# Minibinder mutants against a Fis family transcriptional regulator

The target is a Fis family transcriptional regulator from Comamonadaceae.

Target sequence: MGLPRYRIPQPRQKANVDTLRKALQRASRLTEAEIRETMDAVRQCATRMREGVATELQVQTLRSTMLIALEIERLGYVRGMSGHIDAALVAIKSVLDRGNESGEWHPTPLRYYELDAITCMVDLHDHQLRQLSAAELHTASKRVIAHMQSQGGGELLHVAPSDLGLEVSA

Starting binder, the first baseline: SRFEEIFRSLGGPGADAFIAALVLAASSPDAFEESDEDSEELAELFAQSSGEFVEQAREFLRYLREQ

Modelled complex:
Amino acid sequence: MGLPRYRIPQPRQKANVDTLRKALQRASRLTEAEIRETMDAVRQCATRMREGVATELQVQTLRSTMLIALEIERLGYVRGMSGHIDAALVAIKSVLDRGNESGEWHPTPLRYYELDAITCMVDLHDHQLRQLSAAELHTASKRVIAHMQSQGGGELLHVAPSDLGLEVSA
Amino acid sequence: SRFEEIFRSLGGPGADAFIAALVLAASSPDAFEESDEDSEELAELFAQSSGEFVEQAREFLRYLREQ
Repeated sequence: MGLPRYRIPQPRQKANVDTLRKALQRASRLTEAEIRETMDAVRQCATRMREGVATELQVQTLRSTMLIALEIERLGYVRGMSGHIDAALVAIKSVLDRGNESGEWHPTPLRYYELDAITCMVDLHDHQLRQLSAAELHTASKRVIAHMQSQGGGELLHVAPSDLGLEVSA
Repeated sequence: SRFEEIFRSLGGPGADAFIAALVLAASSPDAFEESDEDSEELAELFAQSSGEFVEQAREFLRYLREQ
């Protein structure tokens, strides 16, 4: 590590290859394992909502997922789902409002149309993920994150891992 | 759980942004990681490297699956 000042063609050539490799990976579709890992968690959130025992974090995870789904639709990457996405977001809003009515979170049973809307959109989001490239998902998700930051989420910049209770050895 | 504490500290829009970032990092970890300017910028929202953020995202999804 003592000679970074010399021209080192290998590191520069390796960095260019790594940059190209990353660009090609982002152009690739998501793997089955990546989709399953995400959708297993999302489906568990929906299952707990169906059971009437979801945590607020589980419901908000579904909301964030549906916001990403909406952005995917808006960007035109996968089309035809706007009505289903809207119905799911309306349902999730009703669930969040109802669950927080007392001033603290209490899960409540879903109404039939809420269950139907949420279940349907979870399946459709699985389909969205199978049609996207990693780059398309990244673009849609970053736009959602930026929008949420503009609405007050910008304070995230000042939350250290230790403040979040995460052990960081570095 | 530490995730429940994080959620409560961030407020509504902050929680949505955090969750969206975690879901992204876990959904496409190979595309998210490693010296990519966009991924580093996102991870810096939480004072982390992109590799640390990917591991946190996997833990988050595991936590959700285990609830």

None of these binders has been made or assayed, so every structure and binding effect here is a computed prediction.

## The first two helices and the loop by target Pro161

Mutant 1. Binder Glu4 rests against target Leu57. What does Glu4→Phe do?

Prediction: Computed binding goes down sharply. The mutant cannot be placed reliably on the target, so its contacts offer no explanation. A charged, flexible side chain may suit this position better than an aromatic ring.

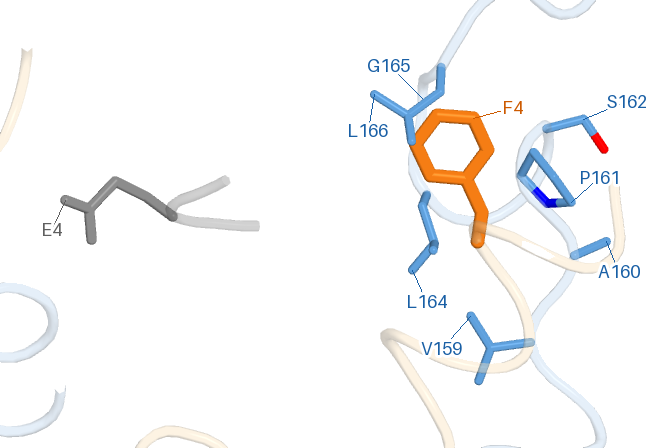
Glu4→Phe overlaid on the baseline pose near target Pro161 and Leu164, with the old side chain gray, the new one orange and target residues blue. Dashes in these pictures mark polar contacts in a single prediction; the text counts only contacts that most of the models share.

Mutant 2. Binder Ala20, in helix 2, touches target Ile145. How does Ala20→Tyr fare?

Prediction: It is expected to hurt. The tyrosine keeps that contact and also reaches target Ser64, Ile68, Ser141 and Val144. The ring probably crowds a space that suits a methyl group, so touching more need not mean fitting better.

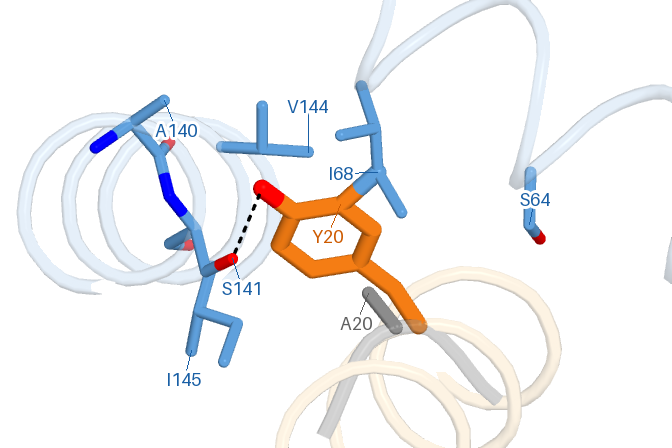
Ala20→Tyr among target Ser64, Ile68, Val144 and Ile145.

Mutant 3. Binder Ala47 sits in a loop against target Pro161. What follows from Ala47→Gly?

Prediction: Predicted affinity increases, and this mutant becomes the baseline. Gly47 has no lasting target contact, but binder Phe32 now meets target His138. Glycine allows backbone angles that alanine disfavors, which may let the binder settle more comfortably.

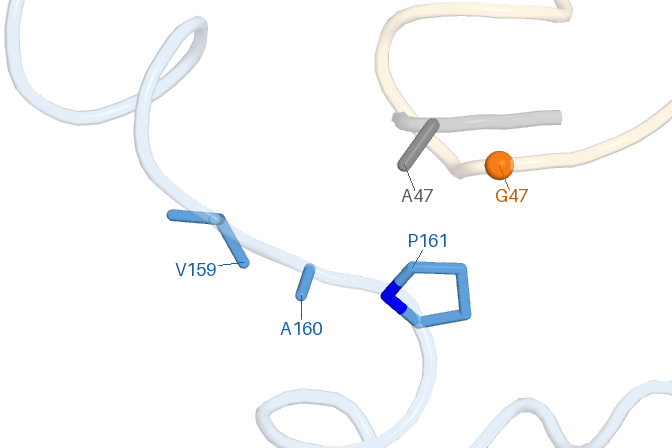
Ala47→Gly beside target Val159, Ala160 and Pro161.

Mutant 4. Binder Leu10 has no consistent partner in this baseline, while Ser27 grazes target Leu30, Glu34, Thr38 and Leu137. What about Leu10→Met with Ser27→Tyr?

Prediction: Together they are expected to hurt. Met10 brushes target Leu156, while Tyr27 lies against target Thr38, Leu129 and Leu137 and hydrogen-bonds to target His125. Binder Leu24 loses target Leu137, perhaps displaced by the ring, but neither mutation can be blamed alone.

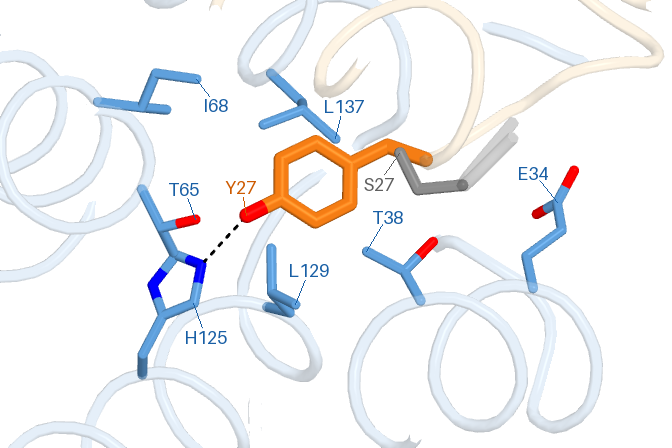
Ser27→Tyr among target Thr38, His125, Leu129 and Leu137.

## Along the target's C-terminal tail

Mutant 5. Binder Glu55, in helix 5, makes no sustained contact with the target. How does the charge reversal Glu55→Arg play out?

Prediction: Computed binding stays about level, and the baseline stands. Arg55 only skims target Ser169, probably too peripheral a contact for the charge to matter.

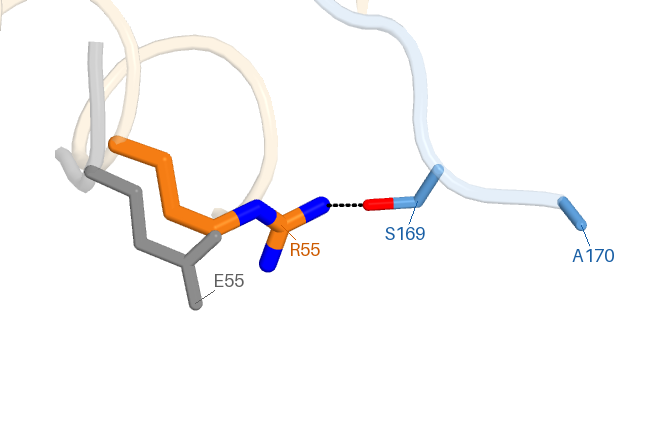
Glu55→Arg near target Ser169 and Ala170.

Mutant 6. Binder Ile6, in helix 1, leans on target Leu164. What is the effect of Ile6→Thr?

Prediction: Predicted affinity hardly moves, so Ile6 stays. Threonine keeps the contact and hydrogen-bonds to the backbone of target Asp163, which may offset its smaller nonpolar surface.

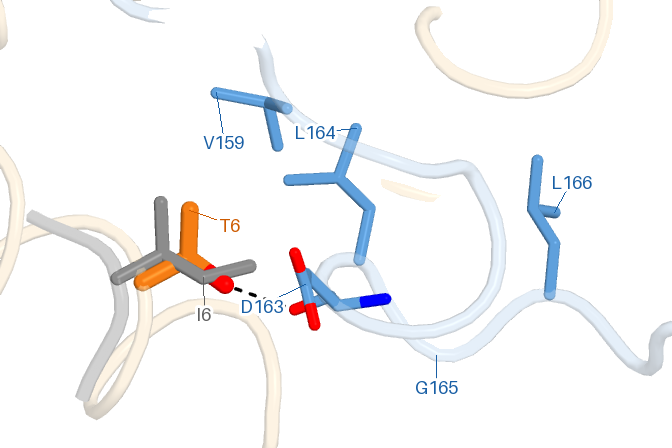
Ile6→Thr beside target Asp163 and Leu164.

Mutant 7. Binder Phe3 grazes target Leu57, and binder Ile6 touches target Leu164. What happens with Phe3→Gly plus Ile6→Trp?

Prediction: Predicted affinity decreases steeply. Trp6 meets target Val159, and Gly3 just reaches target Asp163, Leu164 and Gly165. Binder Glu4 and Ile19 both lose target Leu57. Glycine may loosen helix 1 while tryptophan pushes it aside, though their effects cannot be separated.

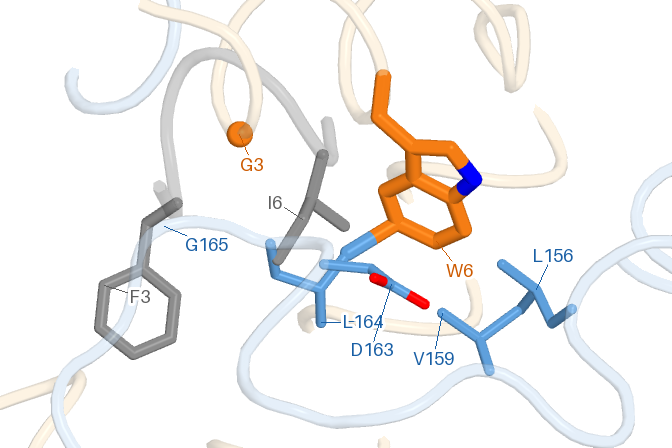
Phe3→Gly and Ile6→Trp near target Val159 and Leu164, with the old binder overlaid on the new pose.

Mutant 8. Binder Glu55 still lacks a regular target partner. What does Glu55→Tyr do?

Prediction: It is expected to make little difference and is not kept. The tyrosine finds no partner either. Similar results for acidic, basic and aromatic side chains suggest that this position lies outside the working interface.

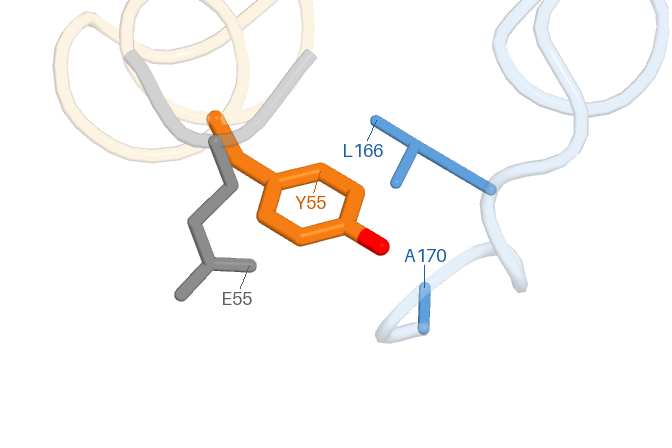
Glu55→Tyr with target Leu166 and Ala170.

Mutant 9. Binder Ile6 touches target Leu164, and binder Phe46, in helix 4, touches target Leu156. How does Ile6→Trp with Phe46→Ile fare?

Prediction: Computed binding goes down. Ile46 keeps its partner and Trp6 spans target Leu157, Val159 and Leu164, but the binder shifts, again pulling its Glu4 and Ile19 off target Leu57. That shared loss casts suspicion on tryptophan's bulk, although Trp6 is never tried alone.

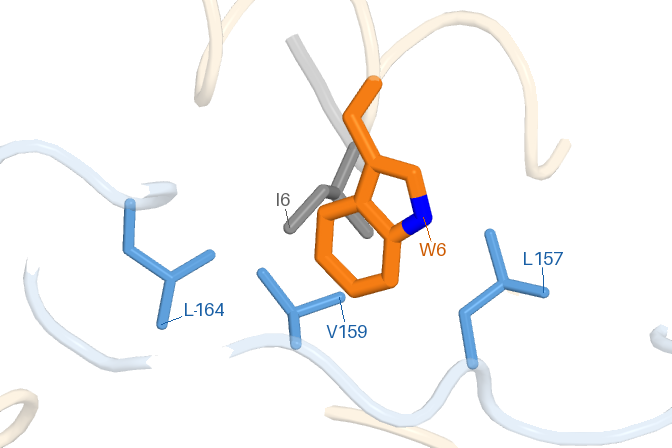
Ile6→Trp among target Leu157, Val159 and Leu164, with the old binder overlaid on the new pose.

## Around target Leu57 and Ala41

Mutant 10. Binder Arg65, in helix 5, hydrogen-bonds to the backbone of target Glu37 and lies over target Asp40 and Ala41. What comes of Arg65→Trp?

Prediction: Predicted affinity is about the same, and arginine remains. Tryptophan covers target Asp40 and Gln44, with a backbone hydrogen bond to the latter. The exchange of contacts appears roughly even.

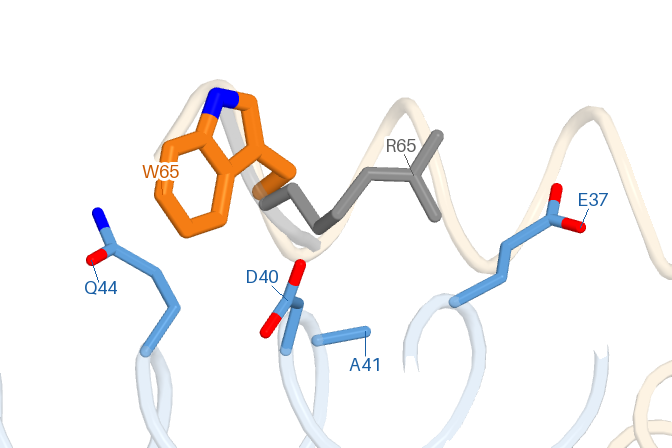
Arg65→Trp beside target Glu37, Asp40, Ala41 and Gln44.

Mutant 11. Binder Phe7, in helix 1, presses against target Leu57. What does Phe7→Ala do?

Prediction: The mutation is expected to help, and Ala7 joins Gly47 in the baseline. Alanine only brushes target Leu57 and Gln60, but binder Leu64 now reaches target Leu57, and binder Gln48 meets target Leu166. Removing the ring may give neighboring parts of the binder room to close in.

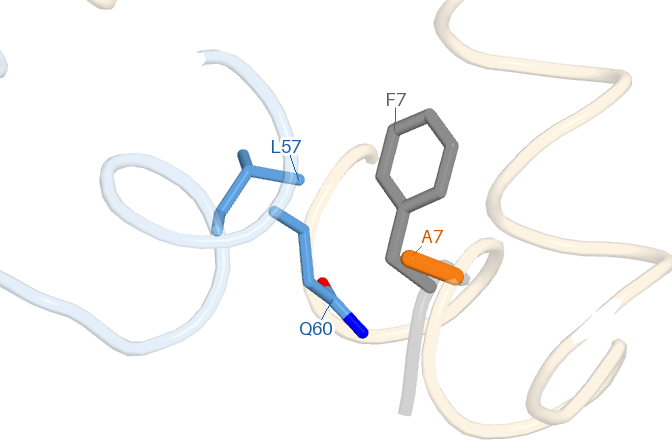
Phe7→Ala near target Leu57 and Gln60.

Mutant 12. Binder Phe3 makes only glancing contact with target Leu57. What about Phe3→Tyr?

Prediction: Computed binding is essentially unchanged, so Phe3 stays. Tyrosine makes the same light contact, and its hydroxyl seems to find nothing useful on the target.

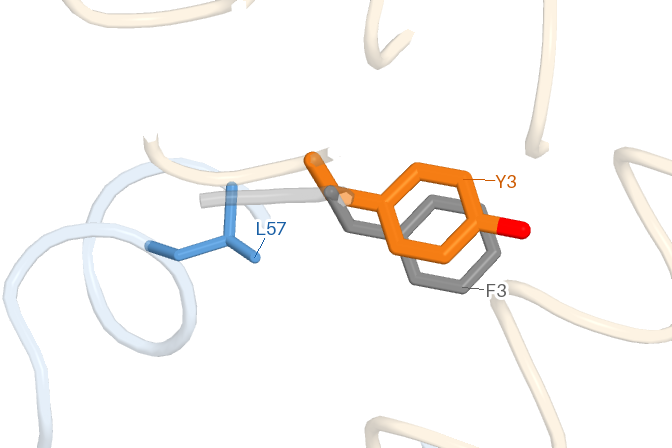
Phe3→Tyr near target Leu57.

Mutant 13. Binder Leu64, in helix 5, nestles among target Ala41, Cys45, Leu57, Gln58 and Thr61. How does Leu64→Ile compare?

Prediction: It is expected neither to help nor to hurt, and leucine is retained. Isoleucine loses target Cys45 and Thr61, keeps the others and adds a backbone hydrogen bond with target Gln58. This patch apparently accepts either branched shape.

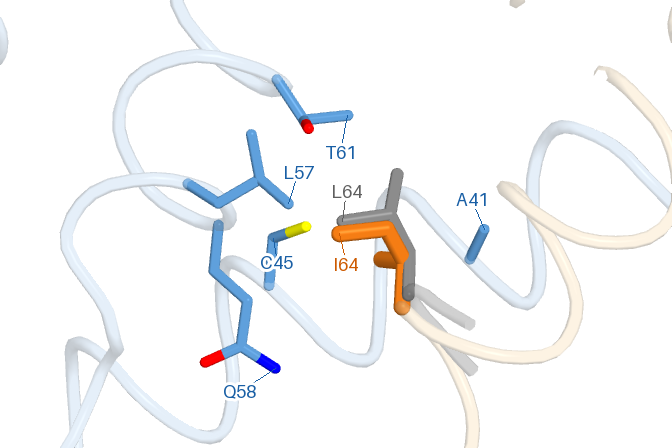
Leu64→Ile among target Ala41, Cys45, Leu57, Gln58 and Thr61.

Mutant 14. Binder Arg65 still touches target Glu37, Asp40 and Ala41, and now also forms a salt bridge with that glutamate. What follows from Arg65→Tyr?

Prediction: Predicted affinity holds roughly steady, leaving the baseline as it is. Tyrosine gives up target Glu37 but rests on target Asp40, Ala41 and Gln44, with a backbone hydrogen bond to the last. As with tryptophan, the new contacts seem to compensate.

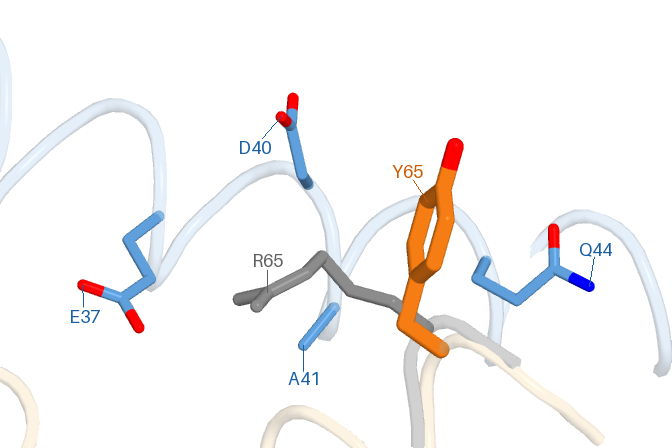
Arg65→Tyr beside target Glu37, Asp40, Ala41 and Gln44.

## The charged edges and the target's tail

Mutant 15. Binder Asp36, in a loop, forms salt bridges with target Arg26 and Lys142. What is the effect of Asp36→Ser?

Prediction: Computed binding changes little, and the mutation is not adopted. Serine loses the bridges and only grazes target Arg26. Salt bridges exposed to water often contribute little net energy, which may be the case here.

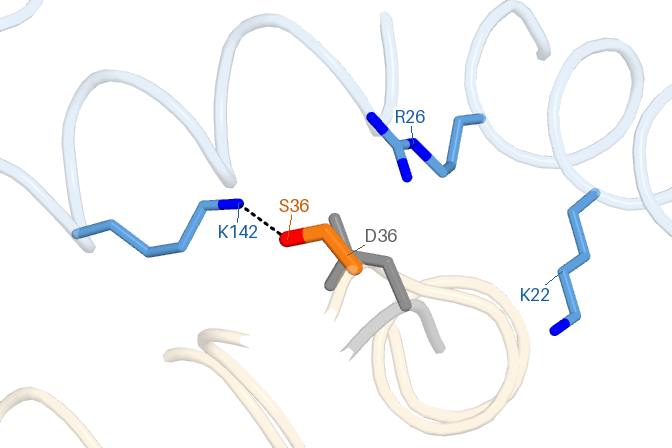
Asp36→Ser near target Lys22, Arg26 and Lys142.

Mutant 16. In helix 3, binder Pro29 touches target Glu34, while the binder's own Glu34 forms a salt bridge with target Arg21 and touches target Gln25. How do Pro29→Asn and Glu34→Tyr fare together?

Prediction: Predicted affinity decreases. Both new side chains keep only faint contact with those partners, and binder Asp36 loses its bridge to target Lys142. The cause could be the loss of proline's rigidity, of the charge pairing, or of both.

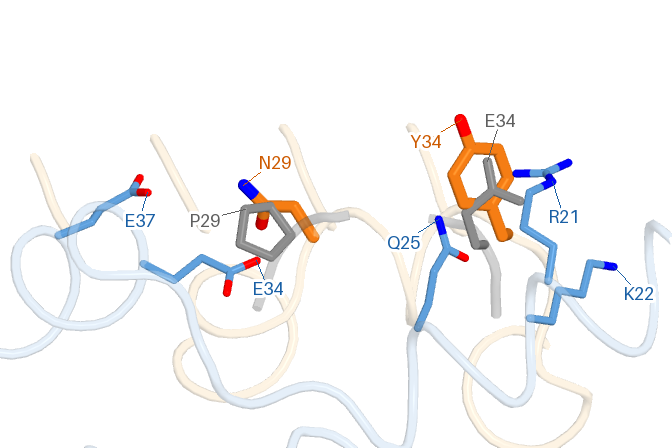
Pro29→Asn and Glu34→Tyr near target Arg21, Gln25 and Glu34.

Mutant 17. Binder Ser9, in helix 1, has no stable target partner, and binder Gln48, in a loop, touches target Leu166. What happens with Ser9→Arg plus Gln48→Leu?

Prediction: Computed binding goes up, and both mutations enter the baseline. Arg9 forms a salt bridge with target Asp163 and hydrogen-bonds to the backbone of target His158, while Leu48 lies against target Pro161 and Leu166. Charge pairing and nonpolar packing plausibly secure the target's tail, but either mutation could account for the gain.

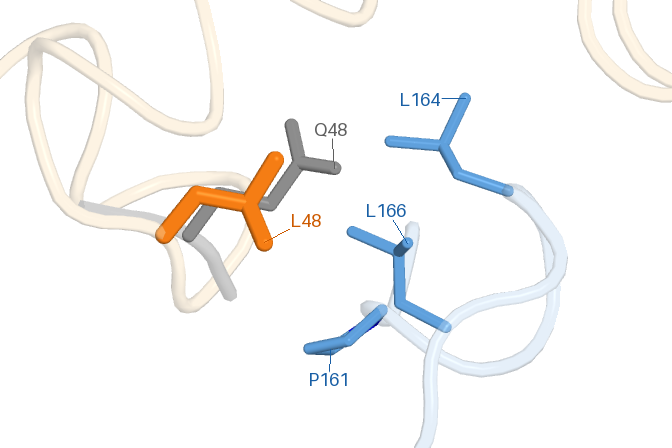
Gln48→Leu beside target Pro161, Leu164 and Leu166.

## The whole interface

The best design carries Phe7→Ala, Ser9→Arg, Ala47→Gly and Gln48→Leu, and its predicted binding is far better than that of the starting binder.

Best sequence: SRFEEIARRLGGPGADAFIAALVLAASSPDAFEESDEDSEELAELFGLSSGEFVEQAREFLRYLREQ

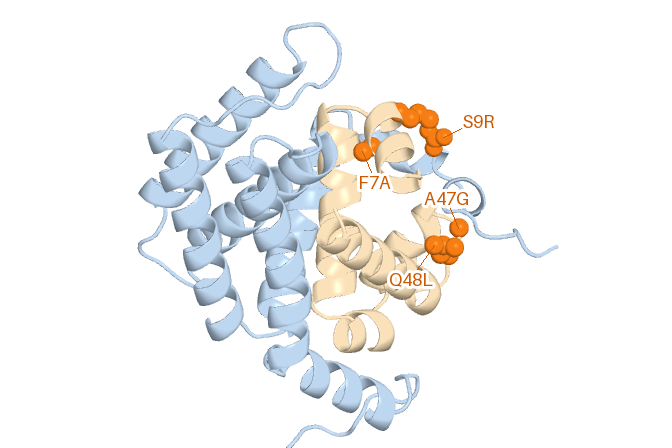
The final complex, with the target pale blue, the binder pale orange and side chains that differ from the start as orange spheres.

The predictions favor a binder that lays nonpolar side chains along the target's helices: Ile19 and Leu64 on target Leu57 and Thr61, Ala20 on target Ile145, and Leu24 by target Leu137 and His138. Binder Asp16 and Glu34 supply negative charge opposite target Arg63 and Arg21, respectively. Binder Asp16, Ile19 and Leu24 are never mutated, so their roles rest on modelled contacts alone.

Along the target's tail, the favored binder offers nonpolar Ile6, Leu10 and Phe46, together with the combination of positive Arg9 and nonpolar Leu48. Small residues are preferred at binder positions 7, 20 and 47. Positions 55 and 65 accept charged or aromatic side chains, while threonine is tolerated at 6, serine at 36 and isoleucine at 64.

The predictions disfavor phenylalanine at binder position 4 and tyrosine at 20. On the evidence of paired mutations only, they also argue against Trp6 with Gly3 or Ile46, Met10 with Tyr27, and Asn29 with Tyr34. Above all, they discourage adding large rings where the surfaces already appear to fit closely.